Student: The target is phosphoribosyl-ATP pyrophosphatase from a Rhodobiaceae bacterium.

Target sequence: MEDHTEIINELWEIIKEKENSGDDNSYTYEILEKGIKKASQKVGEEASELIIASLAETKKEIINESADLIYHWLLLLKLSNVDPNEVFQELKKRRK

Starting minibinder: NEELIKEIELVEELLAEAKETAARFFRKFAKLFERFGPDDKAVKAGFAIVKNYYKRRIKALEEELAELKEALQ

The two are predicted to dock like this:
């Protein structure tokens, strides 16, 4: 059975590793070091890119910008001390 | 004051990035209007959303930068 959320868990573990790495060459570490203002700006940017891609009707760009949005959303969650499972539990709660 | 200077540099970077990004997105919307027509409802709605978002983001960053620079004095 395909688990559409398995990749989220993998990315979350990578983000935690990068946060602890101190690696100035890591994009992830850079965003986390700059903090919530940078991460929130990136989420707005990637959401705008996805809007543009969807209006352009280009599947490849929709996939790329969706992936970028998801990744920066995870960085924002990390900086906000929110585990992605808390978001998934909220979605389960809304399911009737 | 070192923390204030770092925060000012961060906000200046964010402001420059937001302006450059907004300009890039507006050029992408210009191409969408050429492709779909200047009156396409979906393109107009998308443009309004992105334009207003960046207008408010840039204004907020400009205000924050002014506050930080005032605090540094």
């Amino acid at each position: 059975m395909e688990d559409h959320t398995e990749i989220i868990n993998e990315l979350w573990e990578i983000i935690k590793e990068k946060e602890n790495s101190g690696d100035d060459n890591s994009y992830t570490y850079e965003i986390l070091e700059k903090g919530i203002k940078k991460a929130s700006q990136k989420v707005g940017e990637e959401a705008s890119e996805l809007i543009i891609a969807s209006l352009a009707e280009t599947k490849k760009e929709i996939i790329n910008e969706s992936a970028d949005l998801i990744y920066h959303w995870l960085l924002l969650l990390k900086l906000s001390n929110v585990d992605p499972n808390e978001v998934f539990q909220e979605l389960k709660k809304r399911r009737k | 004051n070192e923390e204030l200077i770092k925060e000012i540099e961060l906000v200046e970077e964010l402001l420059a990035e937001a302006k450059e990004t907004a300009a890039r997105f507006f050029r992408k919307f210009a191409k969408l209007f050429e492709r779909f027509g200047p009156d396409d409802k979906a393109v107009k709605a998308g443009f309004a959303i992105v334009k207003n978002y960046y207008k408010r983001r840039i204004k907020a960053l400009e205000e924050e930068l002014a506050e930080l620079k005032e605090a540094l004095q």

Every structure and effect discussed here is computed rather than measured. What does the substitution L10E, in the binder's first helix, do in the opening round?

Tutor: The modelled interface deteriorates sharply. L10 rests against the target's K34, whereas glutamate finds no steady partner, and the binder's E7 also loses its salt bridge to target K37. Lysine has a long hydrocarbon stem beneath its charge, and covering that stem may matter more here than offering an opposite charge. The starting design remains the parent, the best so far, on which the next round builds.

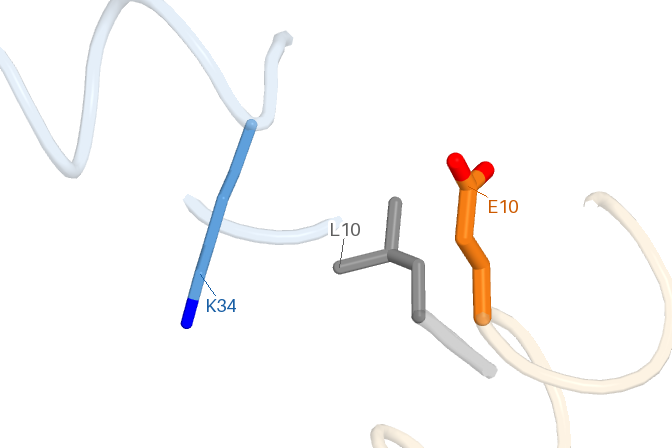
L10E beside target K34, with the old side chain gray, the new one orange and the target blue. Here and below, any dashes link polar atoms that lie close in one sampled model; the discussion ignores those that don't recur across predictions.

Student: What about F29S, further along that helix?

Tutor: It is expected to hurt badly. F29 lies against the target's I52 and L55, and with serine the binder cannot be placed with confidence. A small polar side chain probably leaves this hydrophobic patch uncovered.

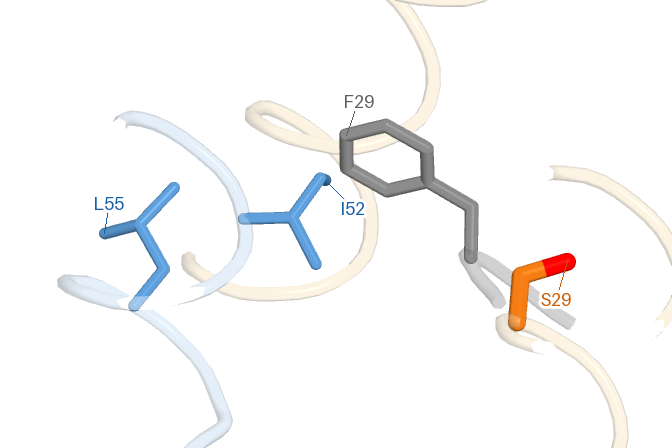
F29S with target I52 and L55.

Student: And F29I at the same position?

Tutor: Again the modelled interface deteriorates greatly. Isoleucine makes no lasting contact, and V50 on the binder's second helix loses its packing against target S48 and I51. Being hydrophobic is apparently not enough without the ring's reach and shape.

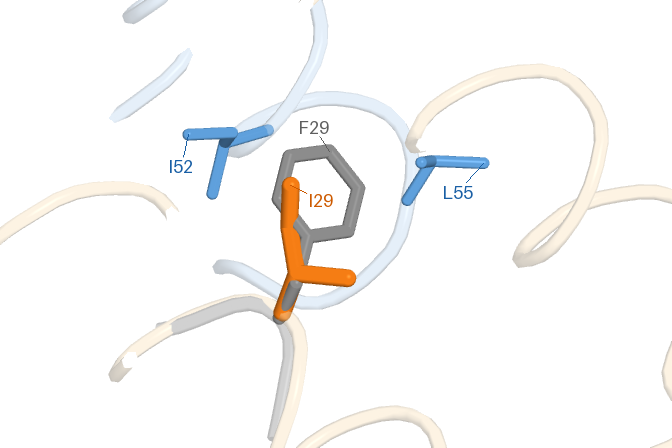
F29I with target I52 and L55.

Student: How does R57W, in the second helix, fare?

Tutor: The modelled interface improves, and this design becomes the parent. Arginine forms hydrogen bonds with target Q41 and the backbone of K37. Tryptophan gives up the backbone bond but both bonds to Q41 and packs against it, while the binder's E17 gains its own hydrogen bond to Q41. A broad ring carrying a donor seems to suit this glutamine.

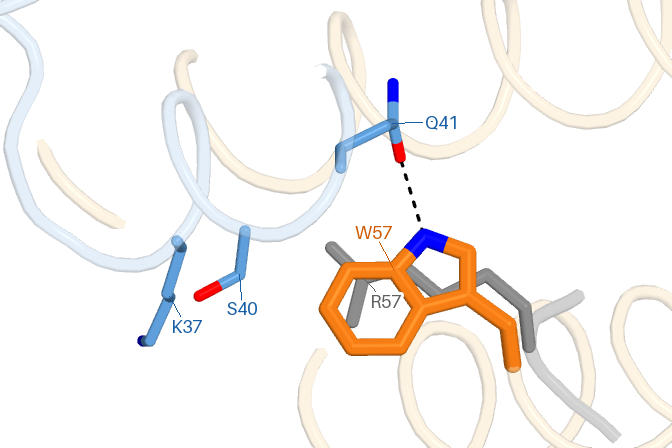
R57W with target K37, S40 and Q41.

Student: What happens with E13K in the first helix?

Tutor: That is expected to hurt, so the parent stays. E13 forms a salt bridge with target K34, while lysine holds no steady contact. The reversal removes an attraction and may add repulsion between positive charges.

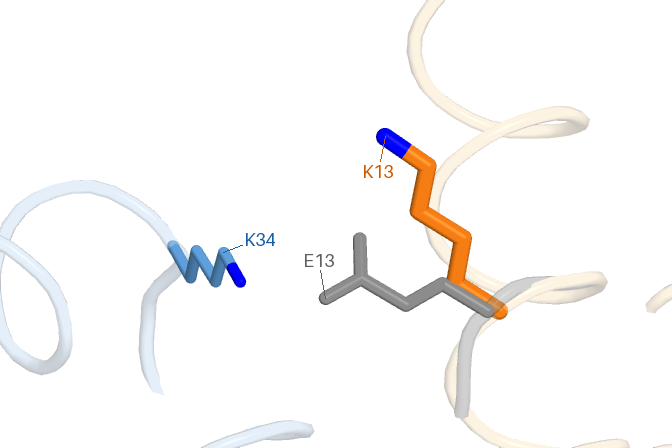
E13K beside target K34.

Student: The next round is D39G+E64D, in the loop and second helix. What follows?

Tutor: The modelled interface improves, and both substitutions join R57W in the parent. Binder position 39 has no stable target contact before or after. D64 keeps the salt bridge to target K37 without E64's packing against it, and binder L32 loses contact with target L55. These contacts don't explain the gain. Glycine might ease the turn between the helices, but neither substitution can be credited alone.

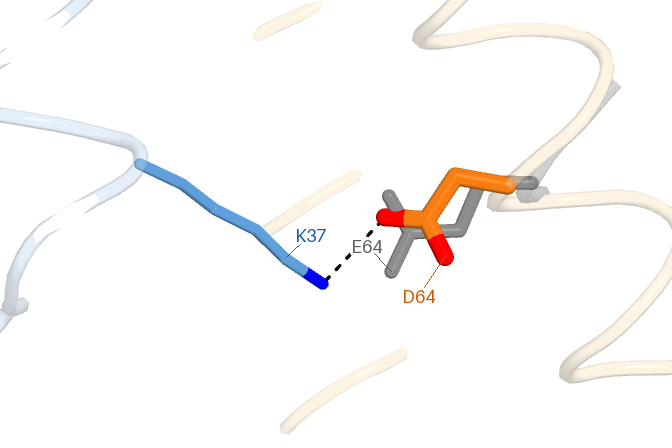
E64D beside target K37.

Student: What about K6R+Y53W, one in each helix?

Tutor: The modelled interface is essentially unchanged, and neither is kept. Binder position 6 has no steady partner either way. Tryptophan at 53 lies over target G44 as tyrosine does, plausibly because glycine leaves room for either ring. Added packing of binder L32 on target L55, and binder W57 on target S40, brings no evident benefit.

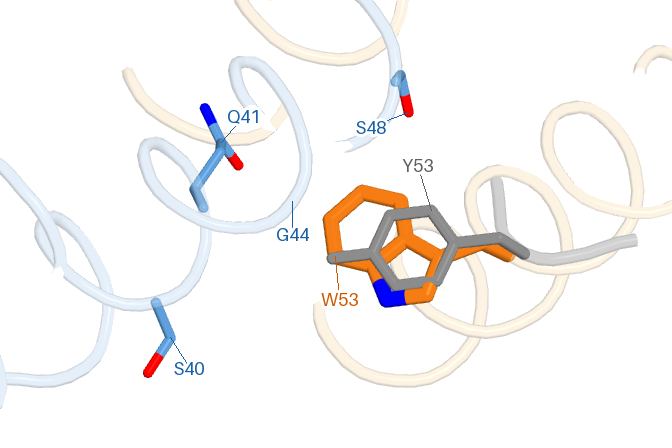
Y53W with target S40, Q41, G44 and S48.

Student: And W57F, in the second helix?

Tutor: It is expected to hurt a great deal. Phenylalanine still leans on target Q41 but cannot donate the hydrogen bond that tryptophan's ring NH supplies. Binder E17 loses its bond to Q41 too. This suggests that the position needs polar recognition as well as an aromatic face.

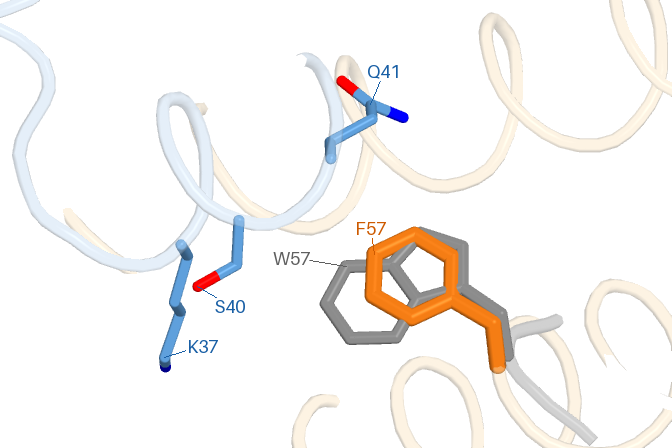
W57F with target K37, S40 and Q41.

Student: What does F25H+K28A do in the first helix?

Tutor: The modelled interface holds about level, so the parent stands. Histidine keeps phenylalanine's contacts with target E45, S48, E49 and I52, and adds a hydrogen bond to E49. Alanine still touches I52 but gives up lysine's salt bridge to E49. The substitutions could offset each other, or each could be harmless.

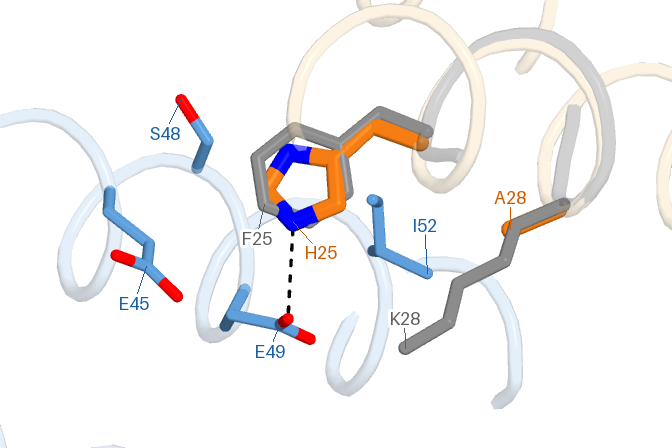
F25H+K28A with target E45, S48, E49 and I52.

Student: How about E7L+V11A, near the start of that helix?

Tutor: The modelled interface deteriorates severely. E7's salt bridge to target K37 disappears, as does V11's glancing contact with that lysine, and neither replacement engages the target. Losing the charge pair is a plausible cause, although the smaller alanine may also loosen local packing.

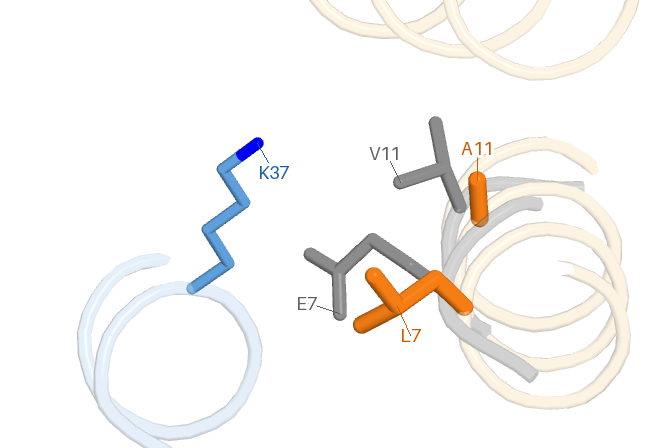
E7L+V11A beside target K37.

Student: And F29Y+F36A, toward its other end?

Tutor: This pair is expected to hurt considerably. Tyrosine still covers target I52 and L55, but alanine loses F36's faint touch on L55, and binder V50 comes away from target S48 and I51. The added hydroxyl may fit poorly in a hydrophobic patch, or F36 may support this end of the binder. The round cannot separate the two.

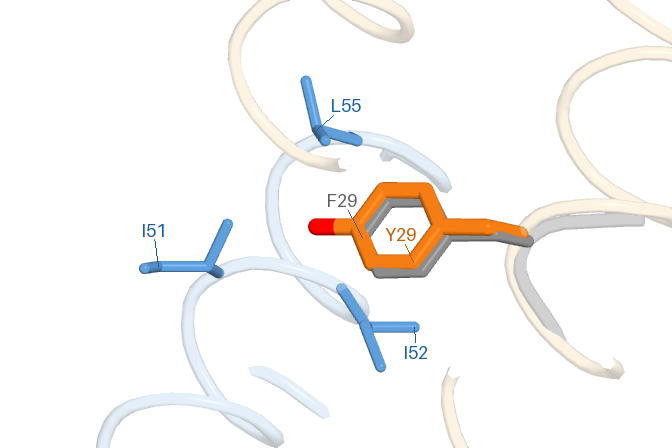
F29Y with target I51, I52 and L55.

Student: What comes of F25W+F29S, a helical turn apart?

Tutor: The modelled interface deteriorates steeply. Of F25's target partners, tryptophan retains only I52, and serine keeps none of F29's. Binder R24 loses its salt bridges to target E45 and E49, while new contacts appear at the target's A56 and E57, suggesting a shifted binder. F29S is very damaging alone, so F25W's share is unclear.

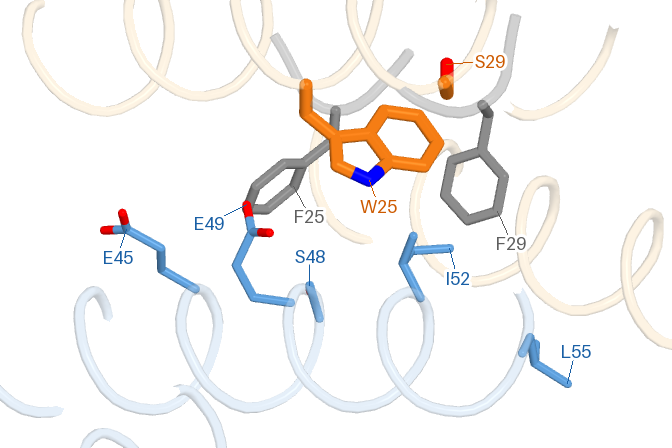
F25W+F29S with target E45, S48, E49, I52 and L55.

Student: What does K28A do by itself?

Tutor: It is expected neither to help nor to hurt, and is not carried forward. The salt bridge to target E49 goes, while contact with I52 remains. That bridge seems dispensable, perhaps because the binder's R24 also pairs with E49.

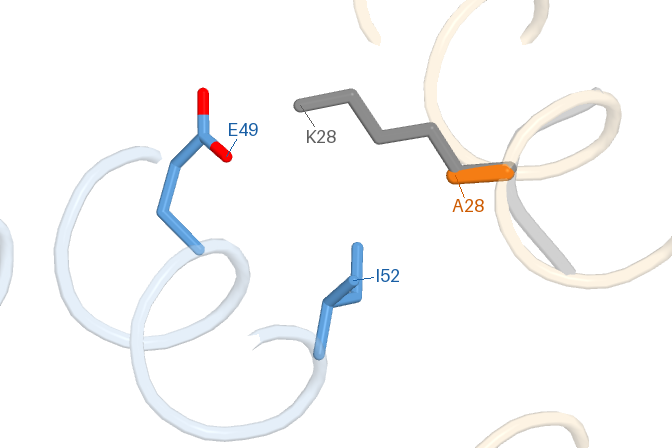
K28A with target E49 and I52.

Student: And F25H by itself?

Tutor: The modelled interface stays much the same, and the parent keeps F25. Histidine sits among the same target residues and bonds to E49, though binder E17 loses its bond to target Q41. Either compact ring appears to fit this partly polar surface. Since K28A is also neutral alone, their combined result needs no compensation to explain it.

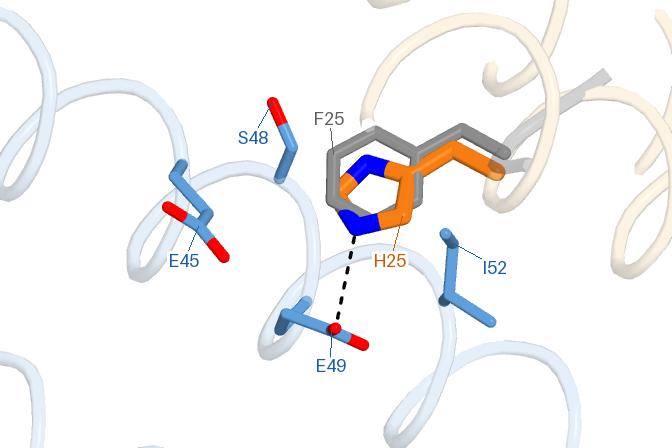
F25H with target E45, S48, E49 and I52.

Student: What about K28H+L61Q, across the two helices?

Tutor: Together they are expected to hurt. Histidine keeps contact with target I52 but loses the bridge to E49, and glutamine loses L61's light touch on target Q41. K28A sheds the same bridge harmlessly, so suspicion falls on histidine's shape or on a polar side chain at 61, without settling which.

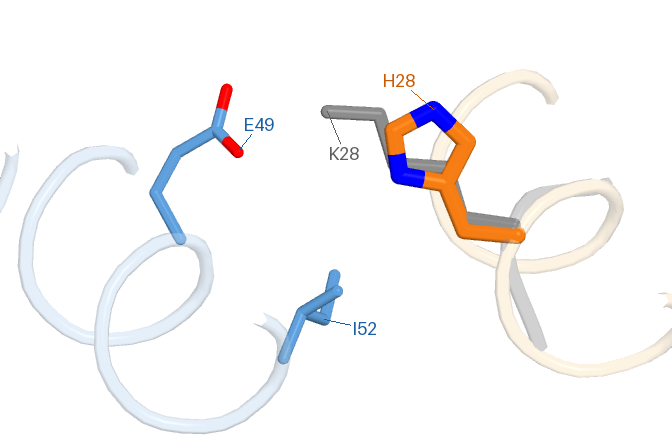
K28H with target E49 and I52.

Student: How does Y53W fare alone?

Tutor: There is no appreciable change in the modelled interface, so Y53 stays. Either ring covers target G44, and binder L32 and W57 again pick up target L55 and S40, respectively. Extra contacts do not necessarily make a better design.

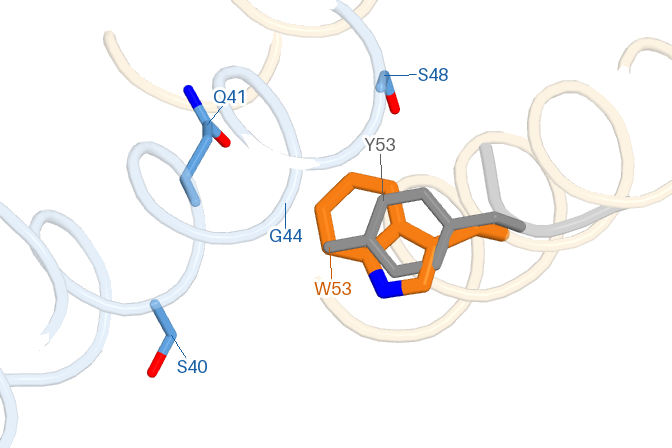
Y53W with target S40, Q41, G44 and S48.

Student: What happens with E13Q, in the first helix?

Tutor: The modelled interface is about as good as the parent's, which is retained. The salt bridge with target K34 fades to a marginal contact. Since a neutral side chain is tolerated, E13K probably suffers more from its positive charge than from the missing bridge.

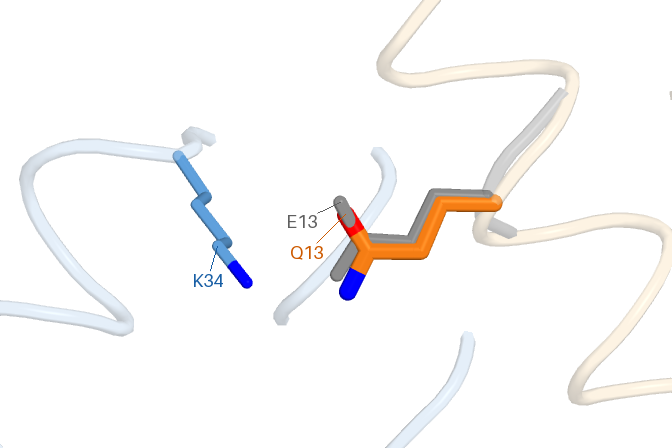
E13Q beside target K34.

Student: And E17T+W57Y, one in each helix?

Tutor: The modelled interface deteriorates. Tyrosine, like tryptophan, packs against target Q41 and hydrogen bonds to it. Threonine touches Q41 but lacks E17's hydrogen bond there and its salt bridge to target K38. Binder R24 also loses its bridge to target E45. Those polar losses may be responsible, but tyrosine is not examined alone and could contribute.

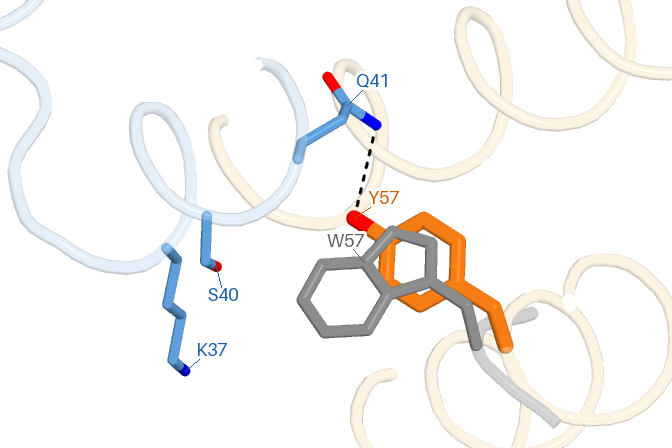
W57Y with target K37, S40 and Q41.

Student: What does A18E+K28Q do in the first helix?

Tutor: It is expected to hurt substantially. A18 only grazes target Q41, whereas glutamate presses against it, and Q41 loses its hydrogen bond with binder W57 and its backbone hydrogen bond with binder L14. Glutamine at 28 keeps target I52 and loses the E49 bridge, like the tolerated alanine. Crowding around Q41 is therefore the likelier explanation, though A18E is not isolated.

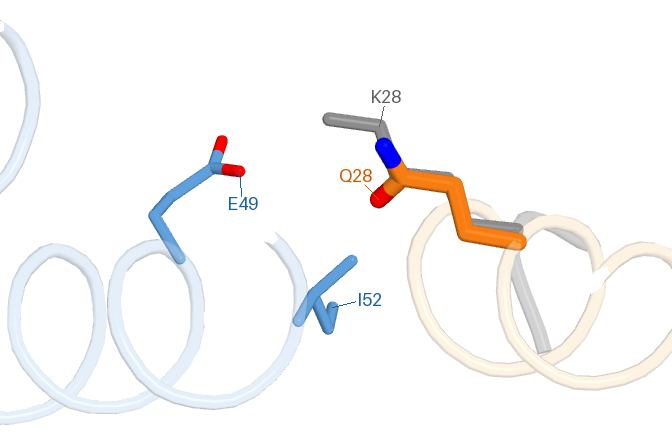
K28Q with target E49 and I52.

Student: Which design comes out best overall?

Tutor: The parent carrying D39G+R57W+E64D. Its modelled interface improves greatly on the starting design's and is predicted with confidence.

Its sequence: NEELIKEIELVEELLAEAKETAARFFRKFAKLFERFGPGDKAVKAGFAIVKNYYKRWIKALEEDLAELKEALQ

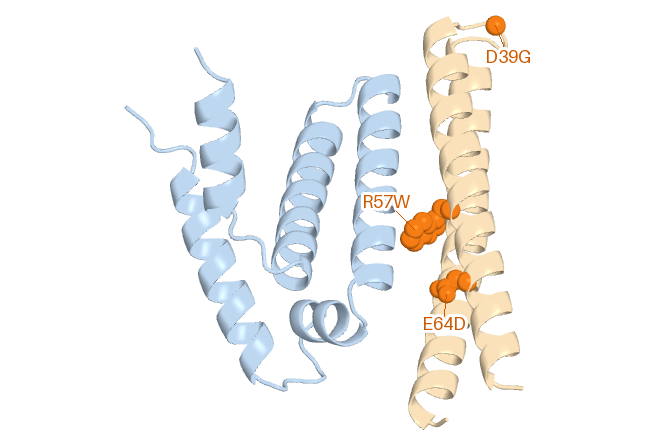
The final complex, with the target pale blue, the binder pale orange and the substitutions D39G+R57W+E64D as orange spheres.

Student: So what does this target want from a binder?

Tutor: The predictions favor a binder that matches a helical face running from lysines, through a polar middle, to a hydrophobic patch. Against target K34, K37 and K38, they favor leucine at binder position 10, with L14 packing nearby and acidic residues at 7, 17 and 64 forming salt bridges. Position 13 accepts glutamate or glutamine.

At target Q41, they favor tryptophan at binder position 57, which both packs and donates a hydrogen bond, and probably a small residue at 18. Binder position 53 takes tyrosine or tryptophan over target G44, and 25 takes phenylalanine or histidine. The binder's R24 pairs with target E45 and E49, while its K28 can shrink to alanine. Over target I52 and L55, phenylalanine is the favored residue at binder position 29.

The substitutions to avoid are L10E, E13K, F29S, F29I and W57F. The predictions also disfavor E7L+V11A, F29Y+F36A, F25W+F29S, K28H+L61Q, E17T+W57Y and A18E+K28Q, though those warnings apply to each pair as a whole.